The target was a helix-turn-helix transcriptional regulator from Bacillaceae.

Target sequence: MVHYEPSSFHLIREIKRMMTEKEYYFLLRRKKKITHIEIAKHIGCSQSLISRYERGNSDMSKIKIEKYRSYIDQK

Starting nanobody (VHH), numbered sequentially along the chain: QVQLQESGGGLVQAGGSLRLSCAASGRTLDPLYMAWFRQTPGKEREFVAAILEEIGRPLYADSVKGRLTISRGNAKNTVSLQMNVLKPDDTAVYYCAALVERGGEYYTYWGQGTQVTVSS

A model of the two together, with the target as the first chain:
């Protein structure tokens, strides 16, 4: 997952312990290099909705959230 | 390489306030998180606070909640730590840290530290 020194290990652990599920998937999407365009196409919405959802400026339906998370997990 | 520069440390009376700042150098640095740790002699570095740069949501250690506030600075790749109602137990070297993603890997970069001393 990460390339680190022992003190690097502490920062990553602390962040992971406290991150929200939304933030976890935001970081995982970026790590897997999944673009907003790609995932918006998969779930059938605009890329701006994905961006606003991730930033906390808009919500998505439960079904869209499930598709978003499932796509990221399977990649 | 990534360079982190802390400032704002010093000597302050108990109950007082200090504001620490940290700037990450270079246009090539785009941290996911910036964070503060602190260390007293003979002990391991202790997590204080972090902020997710893109979203701006702060994270805090339980020991500092309500007294310390992390925020993004005015300039890009800058973070601040507002420290209020300081106690002698807050005396430590405070280190800035940045979590950076490159090529699918995560790296943590550290500053040199700034001394905070809280007198009774």

All structures and effects on binding described here came from computational prediction, and none was measured.

The first candidate was Y33Q+R57K, and its predicted binding was severely impaired relative to the starting design. In CDR1, Y33 had rested against target I15. In CDR2, R57 had formed a salt bridge with target E23 and a hydrogen bond to the backbone of target M18. Lysine keeps the charge but lacks arginine's broad hydrogen-bonding head, and glutamine lacks tyrosine's ring. The variant could not be placed reliably, and the loss could not be assigned to either edit.

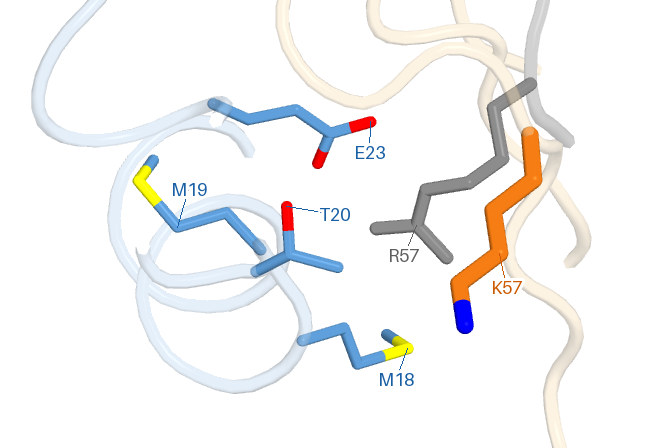
R57K near target M18, T20 and E23, with the variant laid onto the earlier pose (old side chain gray, new one orange, target residues blue). Dashes in these pictures mark polar contacts in a single prediction; only those that persist from model to model count as bonds in the text.

For Y33N+I55V, affinity was estimated to be close to that of the starting design, which stayed the best design so far. N33 only grazed target L27, while V55 in CDR2 settled against target M19 and E23, a closer fit than isoleucine had made. The nanobody repositioned, bringing its E54 against target L27 and R30 but loosening F47 from target E14, and L52 and R57 from target E23. These gains and losses may have cancelled.

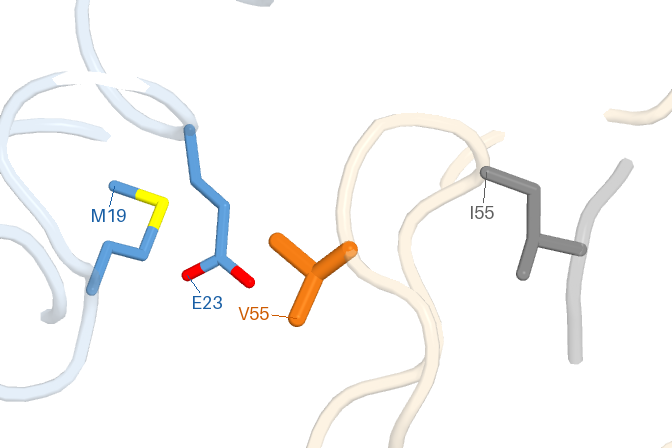
I55V beside target M19 and E23, with the old binder laid onto the new pose.

For Y106F, the model expected binding to hold, and the edit was not kept. This CDR3 tyrosine had only brushed target K31, and without the hydroxyl the ring made a similarly faint contact with target F9. In a changed pose, framework F37 and F47 reached target I15, while L59 left it and T108 left target S8. The hydroxyl appeared dispensable.

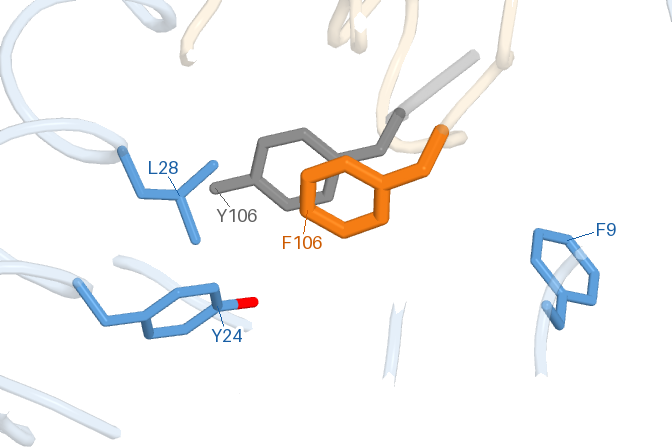
Y106F near target F9, Y24 and L28, with the old binder laid onto the new pose.

With L52G+Y107L, binding was predicted to be comparable to that of the starting design, and neither edit was carried forward. Removing the side chain at CDR2 position 52 ended its contact with target E23. In CDR3, L107 lay against target Y4, where tyrosine had merely skimmed target H3. The binder moved, and framework W110 lost its packing with target S7. Either L52 contributed little or the new CDR3 contact made up for it.

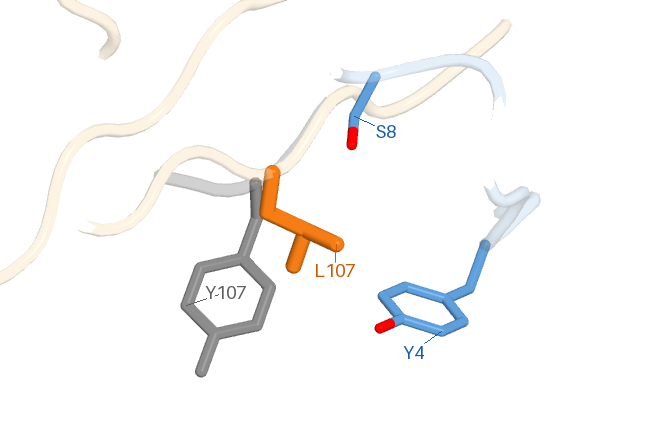
Y107L near target Y4 and S8, with the old binder laid onto the new pose.

With E54Y in place, the modelled nanobody engaged the target about as well as the best design so far, which it did not replace. The CDR2 glutamate had touched target F26 and formed salt bridges with target R30 and R55. Tyrosine gave up those bridges and lay against target F26, E54 and R55. An aromatic ring can pair well with both phenylalanine and arginine, which may have compensated, although L59 and T108 lost contacts as the binder moved.

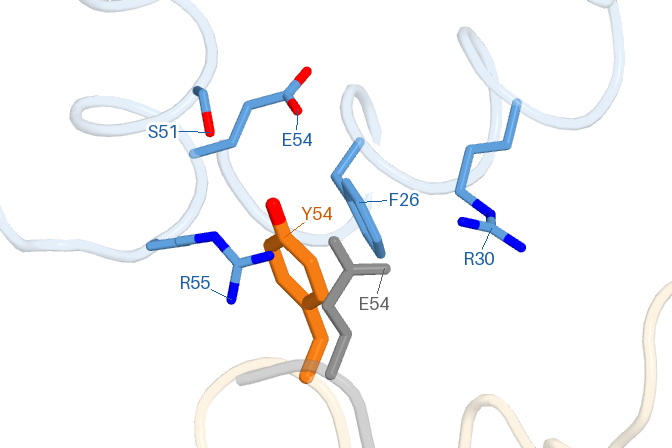
Binder edit E54Y among target F26, R30, E54 and R55.

E105R was expected to leave binding as it was, and was set aside. The CDR3 glutamate had no consistent partner, and arginine reached H3 in the target's N-terminal loop. That a charge reversal mattered so little suggested a peripheral position.

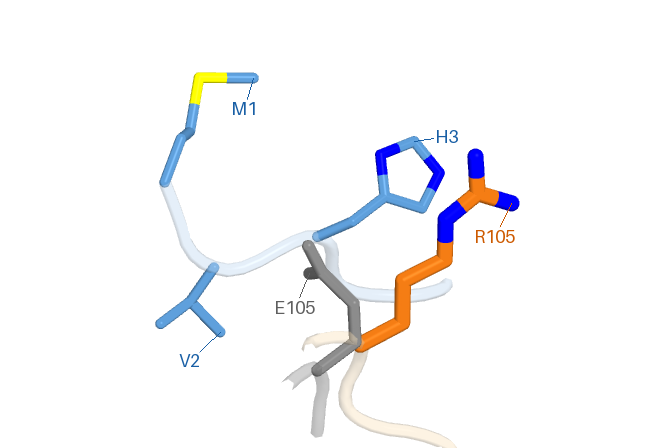
E105R near target M1, V2 and H3.

Predicted binding of the L59V variant was impaired. L59 in CDR2 had covered I15 and M18, two hydrophobic residues on a target helix. Valine is also hydrophobic, but it is shorter and branches next to the backbone, so it probably could not span the pair. The predicted placement was too uncertain to confirm this, and leucine stayed.

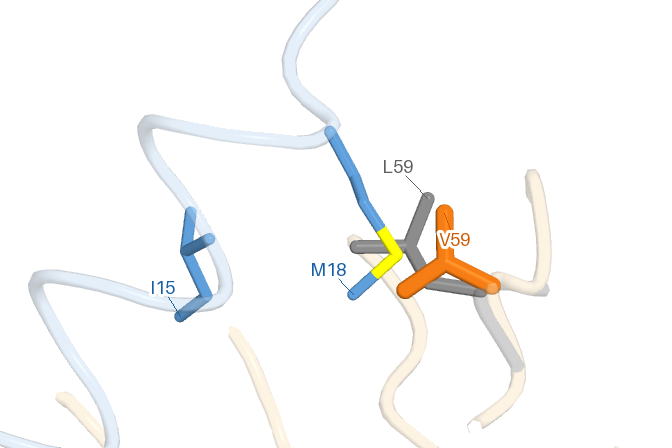
L59V next to target I15 and M18.

The affinity of R57Y+L99Y was estimated to be far below that of the starting design. One edit removed the arginine that linked target E23 and the backbone of target M18. The other put a bulky ring where L99 in CDR3 had met target I12. Lost polar bonds and crowding were both plausible causes, but no dependable arrangement emerged to tell them apart.

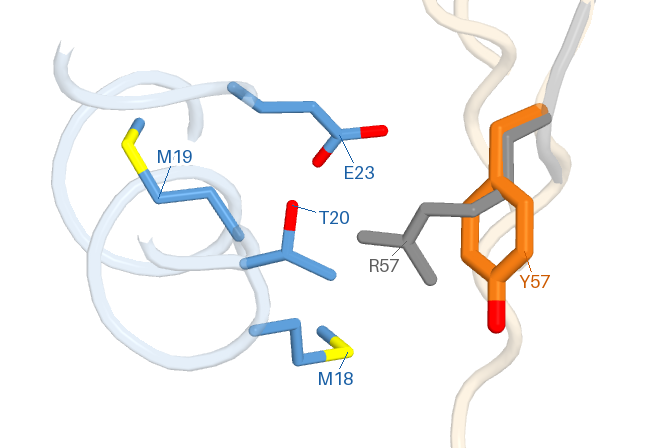
R57Y near target M18, T20 and E23, with the variant laid onto the earlier pose.

For L32E+Y106F, the model expected binding to fall. L32 in CDR1 had made a hydrophobic contact with target L27, a poor partner for a carboxylate, while Y106 had scarcely reached target K31. Since Y106F alone had been neutral, L32E was the likelier cause, though it was not tried separately and the variant's contacts could not be resolved.

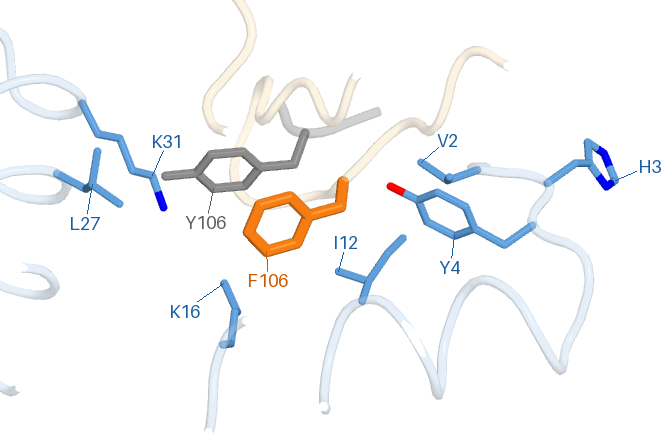
Y106F with target Y4, I12, L27 and K31 among the surrounding residues.

With Y33T, binding was predicted to be poorer, so the starting design remained the best design so far. Threonine offered much less surface than the tyrosine that had met target I15, and the complex became uncertain. Size was not a full explanation, because the small asparagine had been tolerated here alongside I55V, in a different pose.

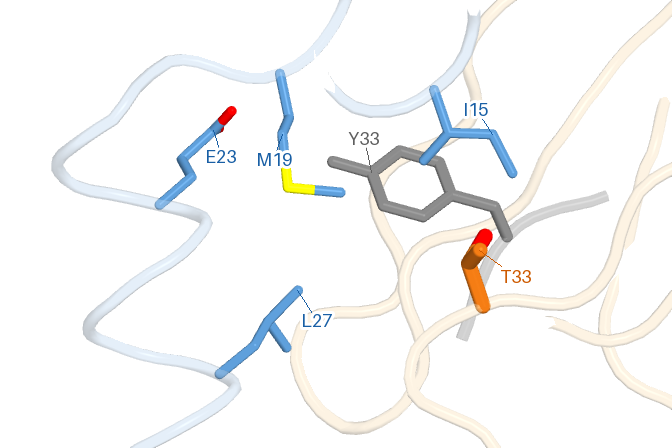
Y33T near target I15, M19, E23 and L27.

With E54Y+Y106F in place, the target was predicted to be engaged better than by the starting design, and this candidate became the best design so far. Y54 again exchanged the salt bridges for contacts with target F26, E54 and R55. This time the binder held its position, and F106 lay firmly against target K31, whose long aliphatic stem can suit a nonpolar ring. Binder L32 also gained target F26, and binder E101 reached target R30. Each edit had been neutral alone, so the gain belonged to the pair, perhaps because together they allowed closer packing without displacing the binder.

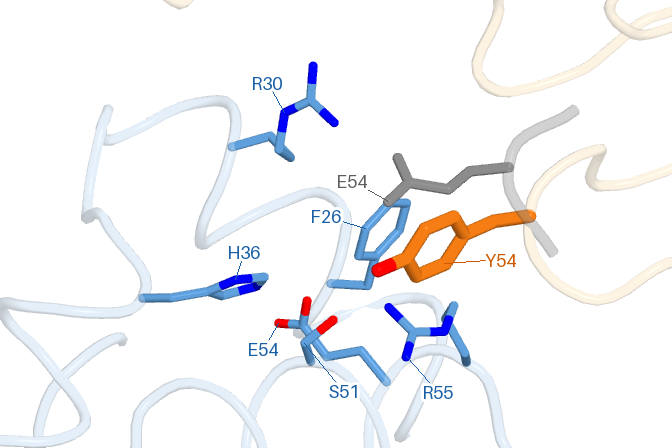
Binder edit E54Y among target F26, R30, S51, E54 and R55.

Y33F+T108F, made on this new background, was expected to weaken binding and was dropped. Y33 had by now lain against target I15 and L27, whereas F33 met target I15 and M19. In CDR3, F108 reached target L11 and I12 in place of threonine's contact with target S8. These were reasonable hydrophobic pairings, but the nanobody moved, separating L32 from target F26, and Y54 and I55 from target R55. The added packing apparently did not repay those losses.

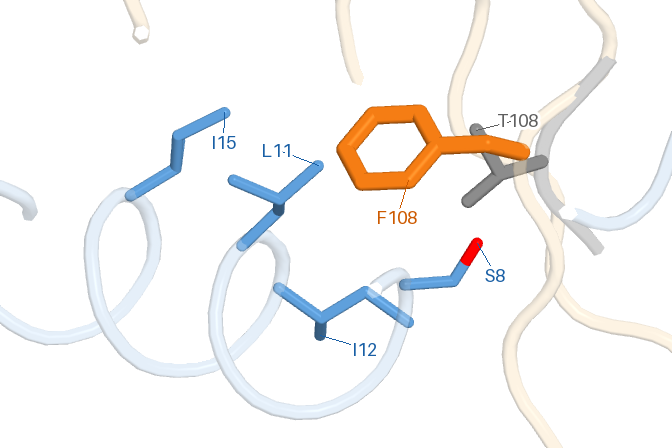
T108F near target S8, L11, I12 and I15, with the old binder laid onto the new pose.

In the A97M variant, predicted binding was impaired relative to the best design so far. The alanine at the base of CDR3 had lightly touched target L11, and methionine did no more than graze target I15. The binder reseated, gaining a contact between W110 and target L11 but losing those of Y33 with target L27, F47 with target E14 and I55 with target R55. The longer side chain may have lacked room, and alanine was retained.

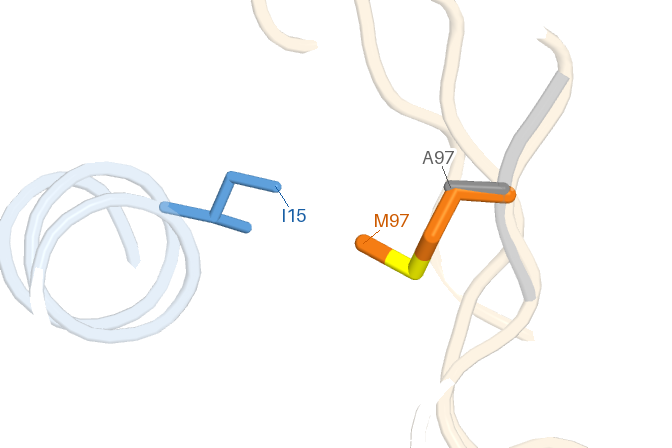
A97M near target I15, with the old binder laid onto the new pose.

The F106L variant's affinity was estimated to be lower than that of the best design so far. Leucine met target I12 instead of target K31. New contacts appeared along the target's N-terminal loop, including a backbone hydrogen bond between binder W110 and target H3, yet they did not compensate. A flat ring seemed to suit position 106 better than a branched aliphatic group, and phenylalanine stayed.

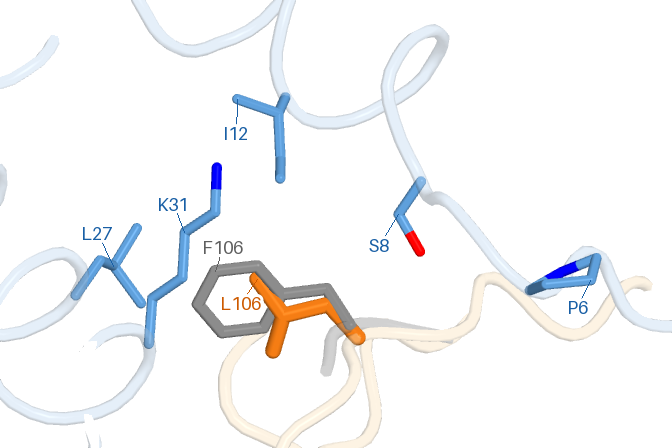
F106L with target S8, I12, L27 and K31.

For L52N, the model expected binding to rise, and the edit joined E54Y+Y106F in the best design so far. Leucine had pressed against the charged target E23, whereas asparagine only brushed target E23 and F26. The gains lay nearby: binder Y33 formed a hydrogen bond to target E23, I55 moved from target R55 to K22, and R57 reached target T20. Taking a greasy side chain away from the glutamate may have made its surroundings more suitable for polar bonds.

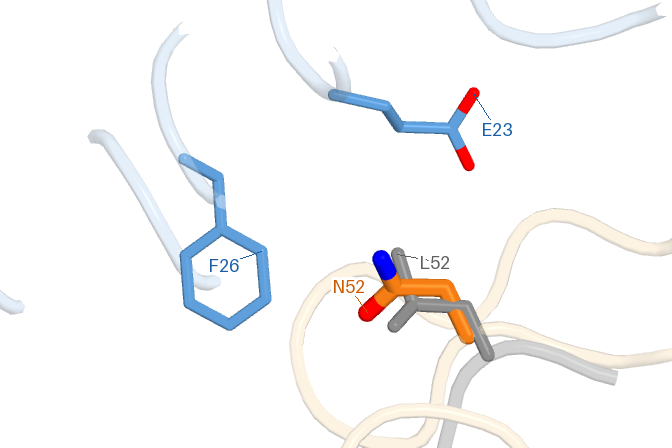
L52N beside target E23 and F26.

With R57Y alone added to that design, binding was predicted to be far poorer. Tyrosine still lay against target T20 and E23, but it made neither the salt bridge to E23 nor the hydrogen bond to the backbone of target M18. This isolated the importance of the arginine and suggested that filling its space could not replace its polar bonds. R57 was kept.

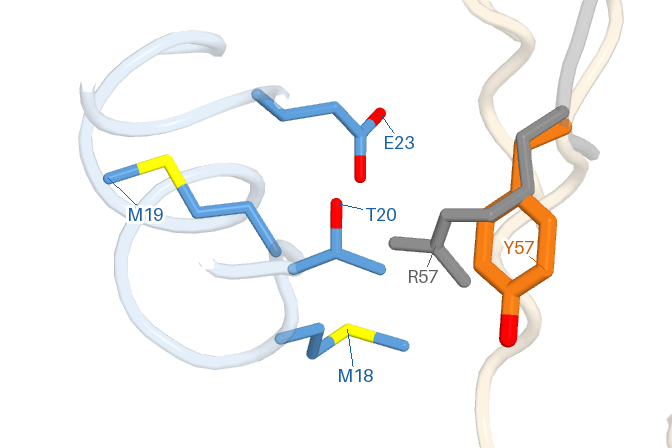
R57Y against target M18, M19, T20 and E23.

With L32R in place, the modelled nanobody engaged the target far worse than the best design so far. Leucine had rested on target F26. Arginine reached target F26, L27 and R30, but brought its positive charge close to that of R30. Binder Y54 gained a hydrogen bond to target S51, while Y33 lost its bond to target E23, and I55 and R57 left target K22 and T20. Repulsion probably contributed, although the earlier decline with L32E+Y106F hinted that this hydrophobic spot disfavored either charge.

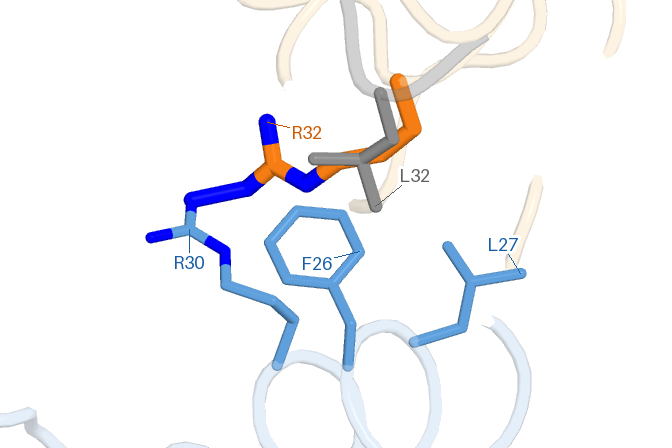
L32R near target F26, L27 and R30.

The best design overall carried L52N+E54Y+Y106F. Its interface was modelled with confidence, and its predicted binding was far better than that of the starting design.

Final sequence: QVQLQESGGGLVQAGGSLRLSCAASGRTLDPLYMAWFRQTPGKEREFVAAINEYIGRPLYADSVKGRLTISRGNAKNTVSLQMNVLKPDDTAVYYCAALVERGGEFYTYWGQGTQVTVSS

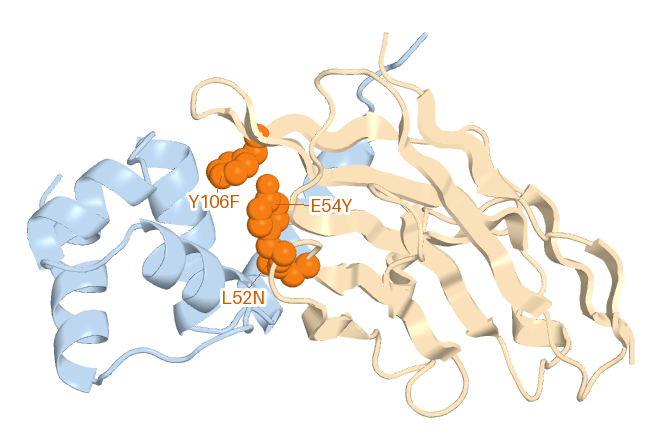
The final complex, with the target pale blue, the binder pale orange and the side chains that differ from the start as orange spheres.

The predictions favored a binder that covered the target's hydrophobic helix face. Binder A35, F37 and T108 met target L11, L99 met target I12, Y33 and L59 met target I15, and F47 and L59 met target M18. Leucine was preferred to valine at position 59, and alanine to methionine at position 97.

Around target E23, they favored polar partners: arginine at binder position 57 for the salt bridge and the bond to the M18 backbone, tyrosine at 33 for a hydrogen bond, and asparagine over leucine at 52. Along target F26, L27, K31 and R55, they favored uncharged packing from leucine at 32 and the combination of tyrosine at 54 with phenylalanine at 106, while binder E101 supplied a salt bridge to target R30.

The changes to avoid, by these predictions, were replacing R57, placing a charge at position 32, and shrinking L59 or F106. Extra contacts with the target's N-terminal loop brought no predicted benefit, nor did added bulk that moved the binder off its existing contacts.